# Shaping a minibinder against a Hypocreales NAD(P)-binding domain

The surface this binder covers is an exposed β-strand with helices on either side and a loop near one end. It belongs to an NAD(P)-binding domain-containing protein from Hypocreales, and the sequence here may be just one domain of it. All structures and binding outcomes below come from computational prediction, and none has been measured at the bench.

Target: MATSHRRIALFGATGGTGSATVRSFIKRQGFRDSVELRLMVRSTAKLSRMIPELTTYKNIHVFQGQITDKATVGECLRDADTIVCALGENSNIAGVKVLQDLSKTITEVLDDMKRSSTRE

Starting binder, 66 residues: MKKVVEFMLELAENPELIKNTEVSELKPEYVIPFIAIVKEGGKWYLYEFRVYDKDGKVYVLEVKQL

Backbone model:
Amino acid sequence: MATSHRRIALFGATGGTGSATVRSFIKRQGFRDSVELRLMVRSTAKLSRMIPELTTYKNIHVFQGQITDKATVGECLRDADTIVCALGENSNIAGVKVLQDLSKTITEVLDDMKRSSTRE
Amino acid sequence: MKKVVEFMLELAENPELIKNTEVSELKPEYVIPFIAIVKEGGKWYLYEFRVYDKDGKVYVLEVKQL
């Protein structure tokens, strides 16, 4: 029983880069026992169309919501070791702003969790 | 795009690679931004990456600690 495996949170899993990242994780030998993957998406339906086999992985958890929903973001980030944000399009202003807004929200959530939990 | 995915995967599993990242001086046709947030010694560190992939190689254009 693996209690020290990595817990990775990923934002942007329905984007081109994000979905490819999830599929690359799935292909790794030992993925089911070495990684817990937590995906924050706006649409679980879109994610399921892009990666239909996703539901066969008990180590993948999906959280649906807006990035402004701090409660849902907090649940996605719970006990995560690493957080990867792969959002937005190349060099466009809208994509840069989304990434900046997400980073601010994540920072706020992490600060809140630190104040409410025992030190690691 | 595929190589950038592999780069992100390696960083997620081996955050120590951030310290050894070489920065390329290129004029890219596009930039792919992403943020990696890693826990080290009980503290969170935020890194903004700007990368470019061409001809099967990933070039890191900027890595900035926030």
């Amino acid at each position: 029983m693996a209690t020290s495996h990595r817990r990775i949170a990923l934002f942007g899993a329905t984007g081109g880069t994000g979905s490819a990242t999830v599929r690359s994780f799935i292909k790794r030998q030992g993925f089911r026992d070495s990684v817990e993957l937590r995906l924050m998406v706006r649409s679980t339906a879109k994610l399921s169309r892009m990666i239909p086999e996703l539901t066969t992985y008990k180590n993948i958890h999906v959280f649906q919501g807006q990035i402004t929903d701090k409660a849902t973001v907090g649940e996605c980030l719970r006990d995560a070791d690493t957080i990867v944000c792969a959002l937005g399009e190349n060099s466009n202003i809208a994509g840069v702003k989304v990434l900046q807004d997400l980073s601010k929200t994540i920072t706020e959530v992490l600060d809140d969790m630190k104040r409410s939990s025992t030190r690691e | 795009m595929k190589k950038v995915v592999e780069f992100m995967l390696e960083l997620a599993e081996n955050p120590e690679l951030i310290k050894n990242t070489e920065v390329s001086e290129l004029k890219p046709e596009y930039v792919i931004p992403f943020i990696a947030i890693v826990k080290e010694g009980g503290k969170w560190y935020l890194y903004e990456f700007r990368v470019y992939d061409k001809d099967g190689k990933v070039y890191v254009l900027e890595v900035k600690q926030l």

The binder's first strand pairs with the target's, with I35, I37 and K39 making backbone hydrogen bonds to target C85, I83 and D81, respectively. Its first helix lies against the target helix that carries T17, T21 and F25. Each candidate is made from the best design so far, called the baseline, and compared with it.

## The loop leading into the first strand

The first candidate is V31F, in a binder loop where valine only grazes target N90 and S91. The mutation is predicted to be beneficial and enters the baseline. F31 rests against target N92, I93 and V96 and forms backbone hydrogen bonds with N92. Nearby, binder E29 gains a hydrogen bond to N92, and binder P33 picks up target G95 and V96. The larger ring probably reaches a hydrophobic patch that valine cannot.

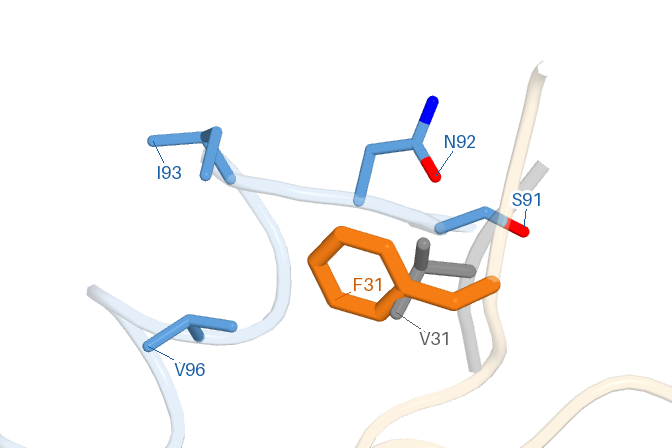
V31F beside target S91, N92, I93 and V96, with the old side chain gray, the new one orange and target residues blue. The close-ups each come from a single predicted structure, whose polar contacts are dashed; the description keeps to bonds found in a majority of the models.

P33I replaces a proline in the binder's first strand that touches target S91, G95, V96 and L99. Predicted affinity is far lower, so proline stays. The binder can no longer be placed reliably, which leaves no new contacts to interpret. Proline restricts the backbone in a way isoleucine does not, and that shape may matter where loop meets strand.

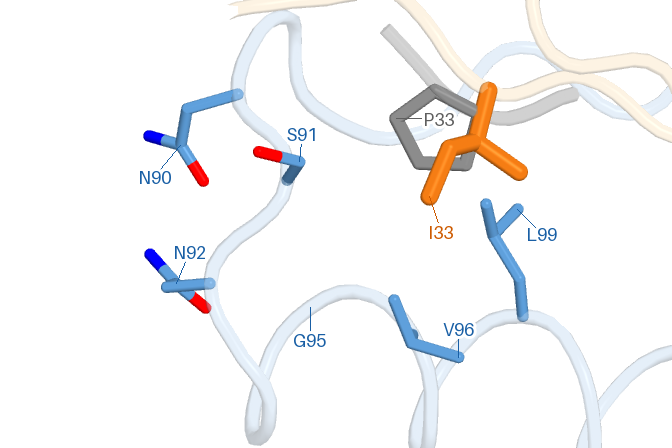
P33I with target S91, G95, V96 and L99 among its neighbors.

F31S puts a small polar residue in place of the ring lying on target N92, I93 and V96. This is expected to hurt, and the baseline keeps F31. Serine makes no lasting contact, binder E29 loses its bond to N92, and binder P33 lets go of target S91 and G95. Together with the valine result, this suggests the site rewards a large hydrophobic side chain.

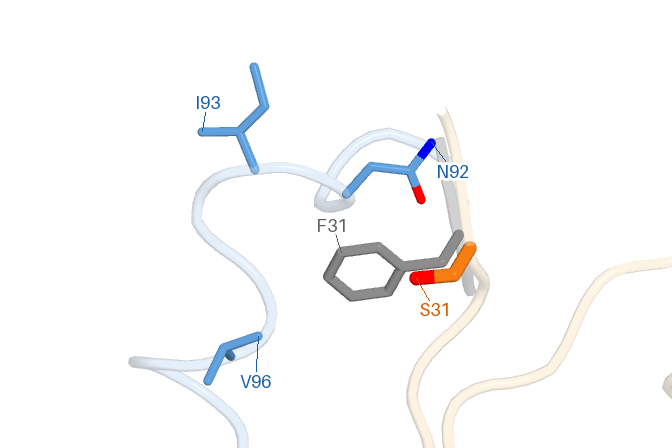
F31S alongside target N92, I93 and V96.

## The first helix and the second strand

L9M+L46K changes two parts of the binder at once. L9, in the helix, sits against target S24, F25 and R28, while L46, in the second strand, only brushes target S103 and T107. The pair is predicted to boost binding, and both are carried forward. M9 keeps leucine's partners and K46 hydrogen-bonds to T107. Binder I35 and I37 gain target Q100 and S103, respectively, while binder M8 loses target A86. Lysine's long reach and polar tip plausibly suit this hydroxyl-bearing patch, but neither mutation is tested alone, so the credit cannot be divided.

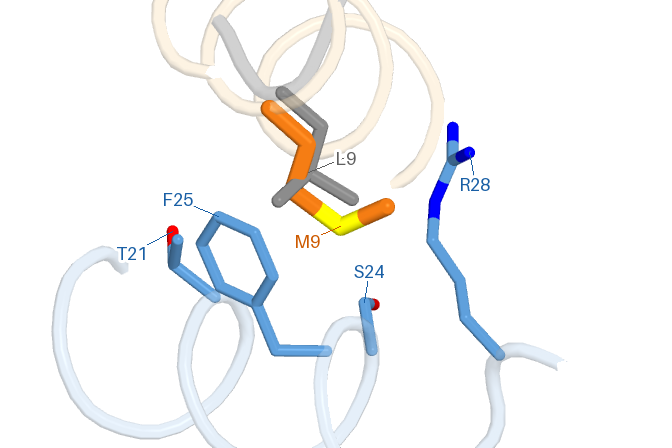
L9M near target T21, S24, F25 and R28.

E13D shortens a binder glutamate that forms a salt bridge with target R28, touches F25 and has a backbone hydrogen bond to R6. The change is predicted to be neutral and is not kept. Aspartate holds both polar interactions but loses F25, and binder M8 regains target A86. The extra length of glutamate seems to add little.

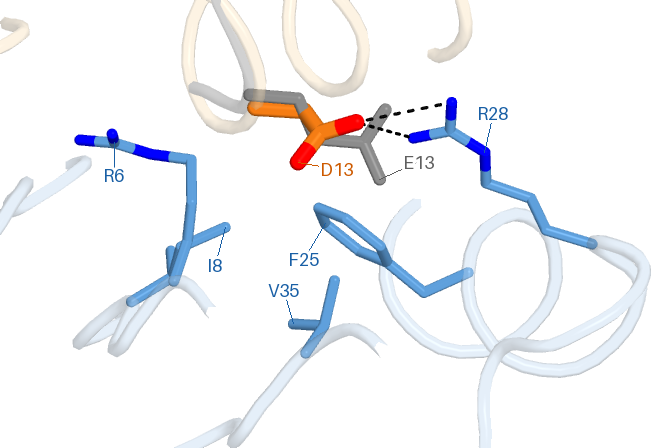
E13D among target R6, I8, F25, R28 and V35.

In the binder's second strand, R50Y replaces an arginine at the fringe of target I93 and V96. It is predicted to be deleterious, so R50 remains. Tyrosine finds no stable partner, and the binder shifts on the target. Binder V5 trades target A20 for S24 and F25, binder M1 gains A20, and binder M8 and M9 lose target T17 and S24, respectively. The cost may come from this resettling of the helix.

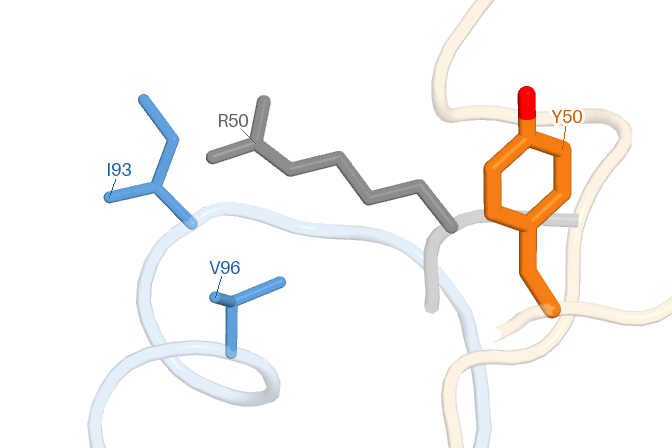
R50Y next to target I93 and V96.

R50H puts histidine in place of the same lightly engaged arginine. Predicted affinity is about the same, and the baseline stands. H50 skims target V96, while binder F31 loses its hydrogen bonds and packing with target N92. Apparently neither arginine itself nor those N92 contacts are essential.

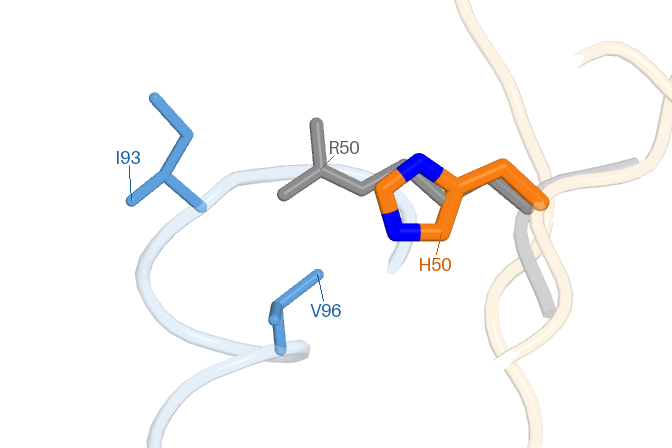
R50H with target I93 and V96.

## Around target V96

P33W brings a bulky aromatic group to the binder proline's site against target S91, G95, V96 and L99. It is predicted to diminish binding and is dropped. Tryptophan retains only V96 and L99. Binder A12 gains a backbone hydrogen bond to target R6, but binder F31 loses target I93 and its bonds to N92. A likely reading is that tryptophan cannot reproduce proline's compact fit and unsettles the adjoining loop.

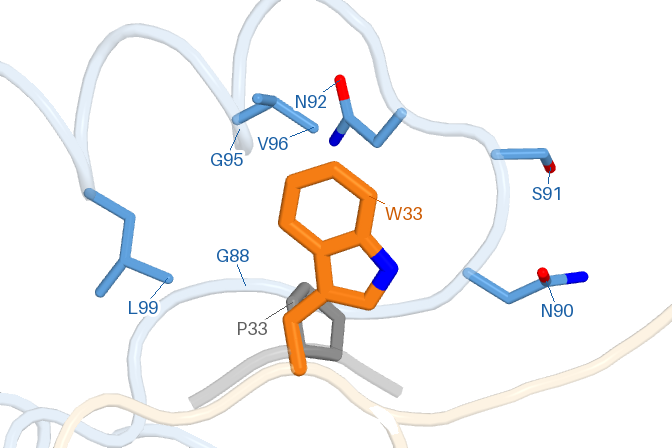
P33W amid target residues including S91, N92, G95, V96 and L99.

With R50W, tryptophan replaces the binder arginine that just reaches target I93 and V96. Predicted affinity is lower, and arginine is retained. W50 has no persistent contact, binder F31 comes away from target N92, and binder I35 gains packing with target C85. Histidine loses N92 too without a penalty, so the contacts do not explain the outcome. Large aromatics may simply fit poorly here.

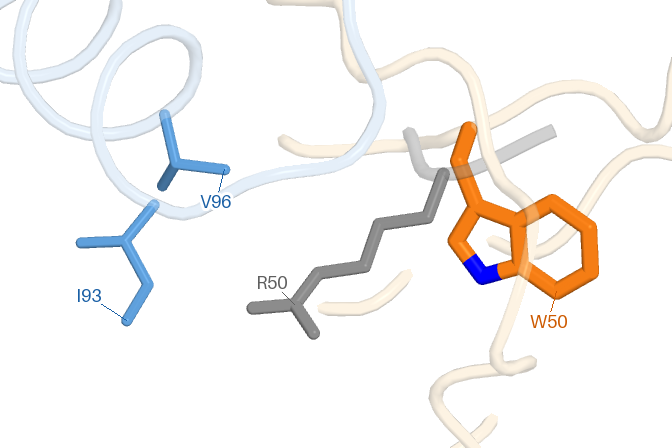
R50W beside target I93 and V96.

## Acidic residues on the rim

E10T removes a charge from the binder helix, where glutamate makes only glancing contact with target R28. No real change in binding is predicted, so E10 stays. Threonine is just as loosely engaged with R28. Opposite charges near each other need not contribute much, particularly when water can surround both.

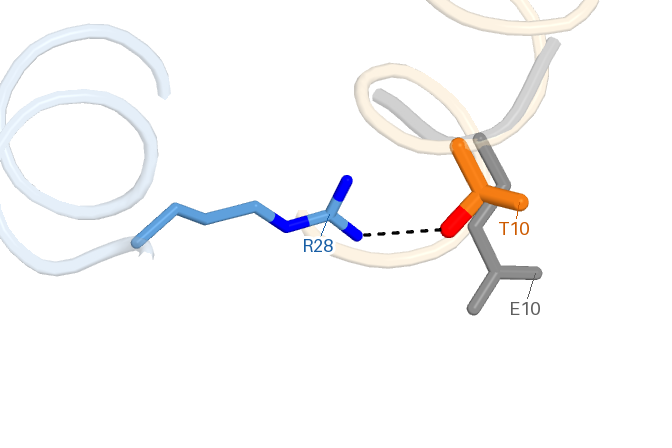
E10T near target R28.

E29D trims a binder loop residue that now only grazes target N92. This is expected neither to help nor to hurt, and it is not adopted. Aspartate remains at the edge of N92. Binder F31 loses its backbone-to-backbone bond with that residue and binder P33 loses target G95, apparently at little cost.

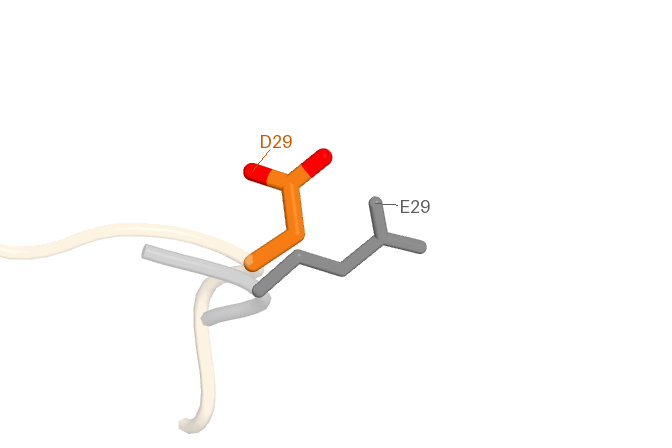
E29D, with no target residue close enough to be drawn.

## The paired strand and the end of the helix

P33K places a flexible, charged side chain where the binder proline meets target S91, G95, V96 and L99. The candidate is expected to hurt binding and is set aside. K33 makes a new backbone hydrogen bond with target E89 but keeps only L99 of the old partners, and binder F31 loses its hold on target N92. Branched, aromatic and charged replacements all rank below proline, which points to its small, constrained ring as the useful feature.

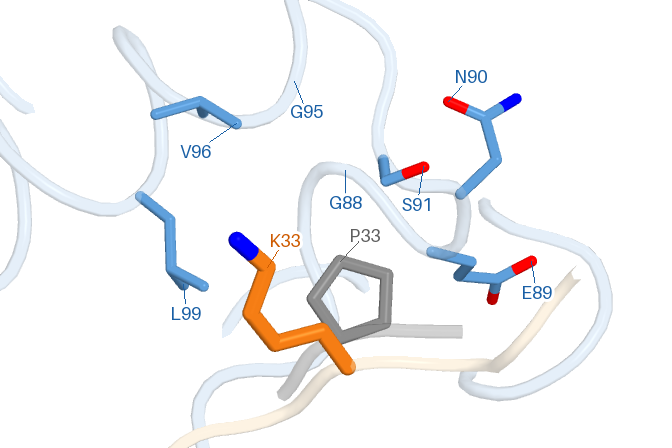
P33K with nearby target residues, including E89, S91, V96 and L99.

E13Q removes the charge from the binder glutamate that contacts target R6, F25 and R28. The predicted effect is neutral, leaving the baseline as it is. Glutamine keeps the R6 backbone bond and touches target F25 and V35, but the R28 salt bridge is gone. Since glutamate, aspartate and glutamine fare alike, that bridge looks dispensable.

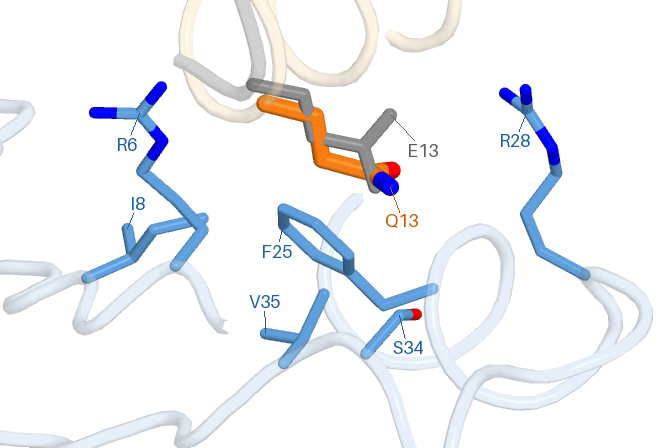
E13Q among target R6, F25, R28, V35 and their neighbors.

I35H alters the binder's paired strand, where isoleucine bonds to the backbone of target C85 and leans on L99, Q100 and S103. It is predicted to be deleterious, and I35 is kept. Histidine preserves the pairing, touches C85, L99 and Q100, and even hydrogen-bonds to S103. Elsewhere, binder M8 gains target V84, while binder F31 loses target I93 and its bonds to N92. The new hydrogen bond probably fails to repay the cost of burying a polar ring where an aliphatic side chain fits.

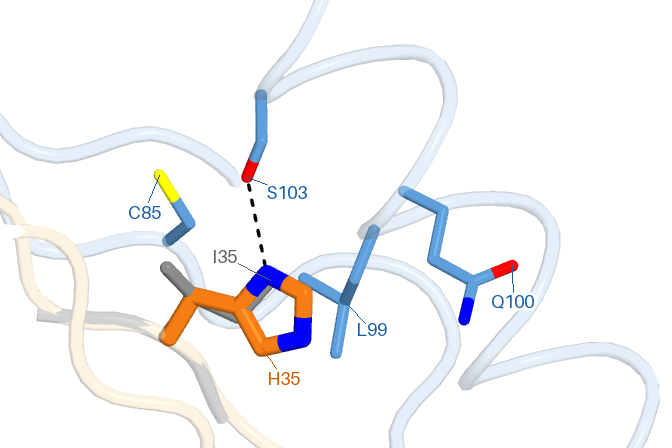
I35H alongside target C85, L99, Q100 and S103.

## The helix face over target T17 and T21

M8I swaps a binder methionine that touches target T17 for a shorter, branched residue. Predicted affinity is higher, and this candidate becomes the baseline. Binder I8 contacts target T21 instead, and binder F31 gives up its backbone-to-backbone bond with target N92. Isoleucine may fit more snugly here, and it has less flexibility to lose on binding.

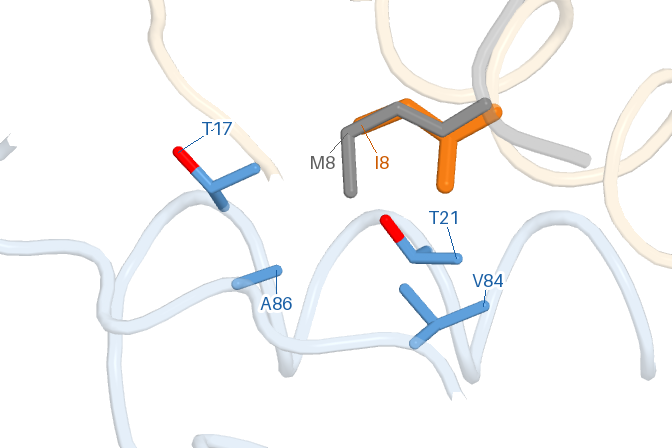
M8I beside target T17, T21, V84 and A86.

V5G removes the binder side chain that rests on target T17, A20 and T21. The mutation is expected to help and is carried forward. Glycine only skims target A20, T21 and S24, but binder M1, I8 and M9 gain target G16, V84 and T21, respectively. Binder E13 loses packing against target F25, R28 and V35. Glycine usually destabilizes a helix, so the likely benefit is clearance that lets its neighbors settle closer.

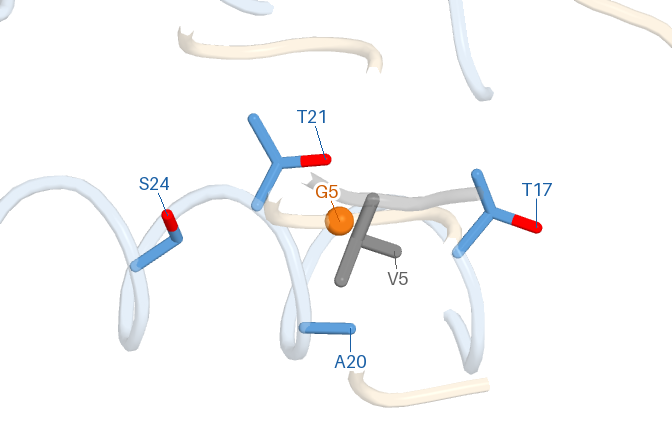
V5G with target T17, A20, T21 and S24.

## The interface as a whole

The best design combines V5G+M8I+L9M+V31F+L46K. It is predicted to bind far better than the start, and its interface is modelled with confidence.

Final binder: MKKVGEFIMELAENPELIKNTEVSELKPEYFIPFIAIVKEGGKWYKYEFRVYDKDGKVYVLEVKQL

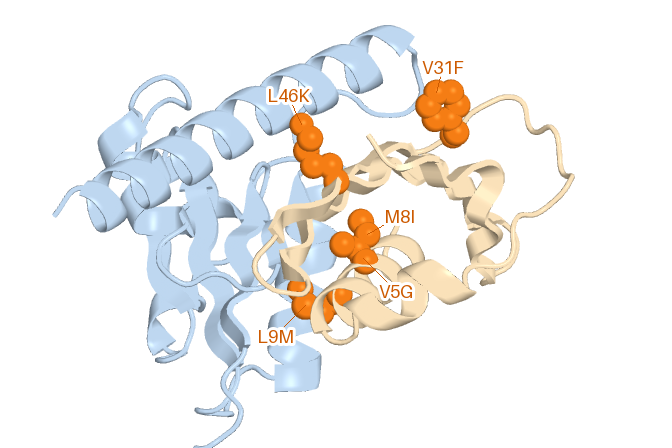
The final complex, with the target pale blue, the binder pale orange and side chains that differ from the start as orange spheres.

The predictions favor a binder that pairs its backbone with target D81, I83 and C85 and covers the adjacent helix with hydrophobic side chains. Binder I35 lies against target L99, I37 against I106 and W44 against L110, although only I35 is tested by mutation. At the entrance to the strand, they favor proline at 33 and a large hydrophobic residue such as phenylalanine at 31, both meeting target V96.

On the binder helix, the preferred pattern is glycine at 5 with isoleucine at 8 and methionine at 9, the latter two covering target T21, S24, F25 and V84. On the second strand, polar K46 bonds to target S103 and T107, and E48 to Q100. M9 and K46 are supported only as a pair. Binder positions 10, 13 and 29 accept the polar substitutions tried, and position 50 takes arginine or histidine.

The predictions argue against replacing binder P33, especially with isoleucine, and against a small residue at 31, histidine at 35, or tyrosine or tryptophan at 50.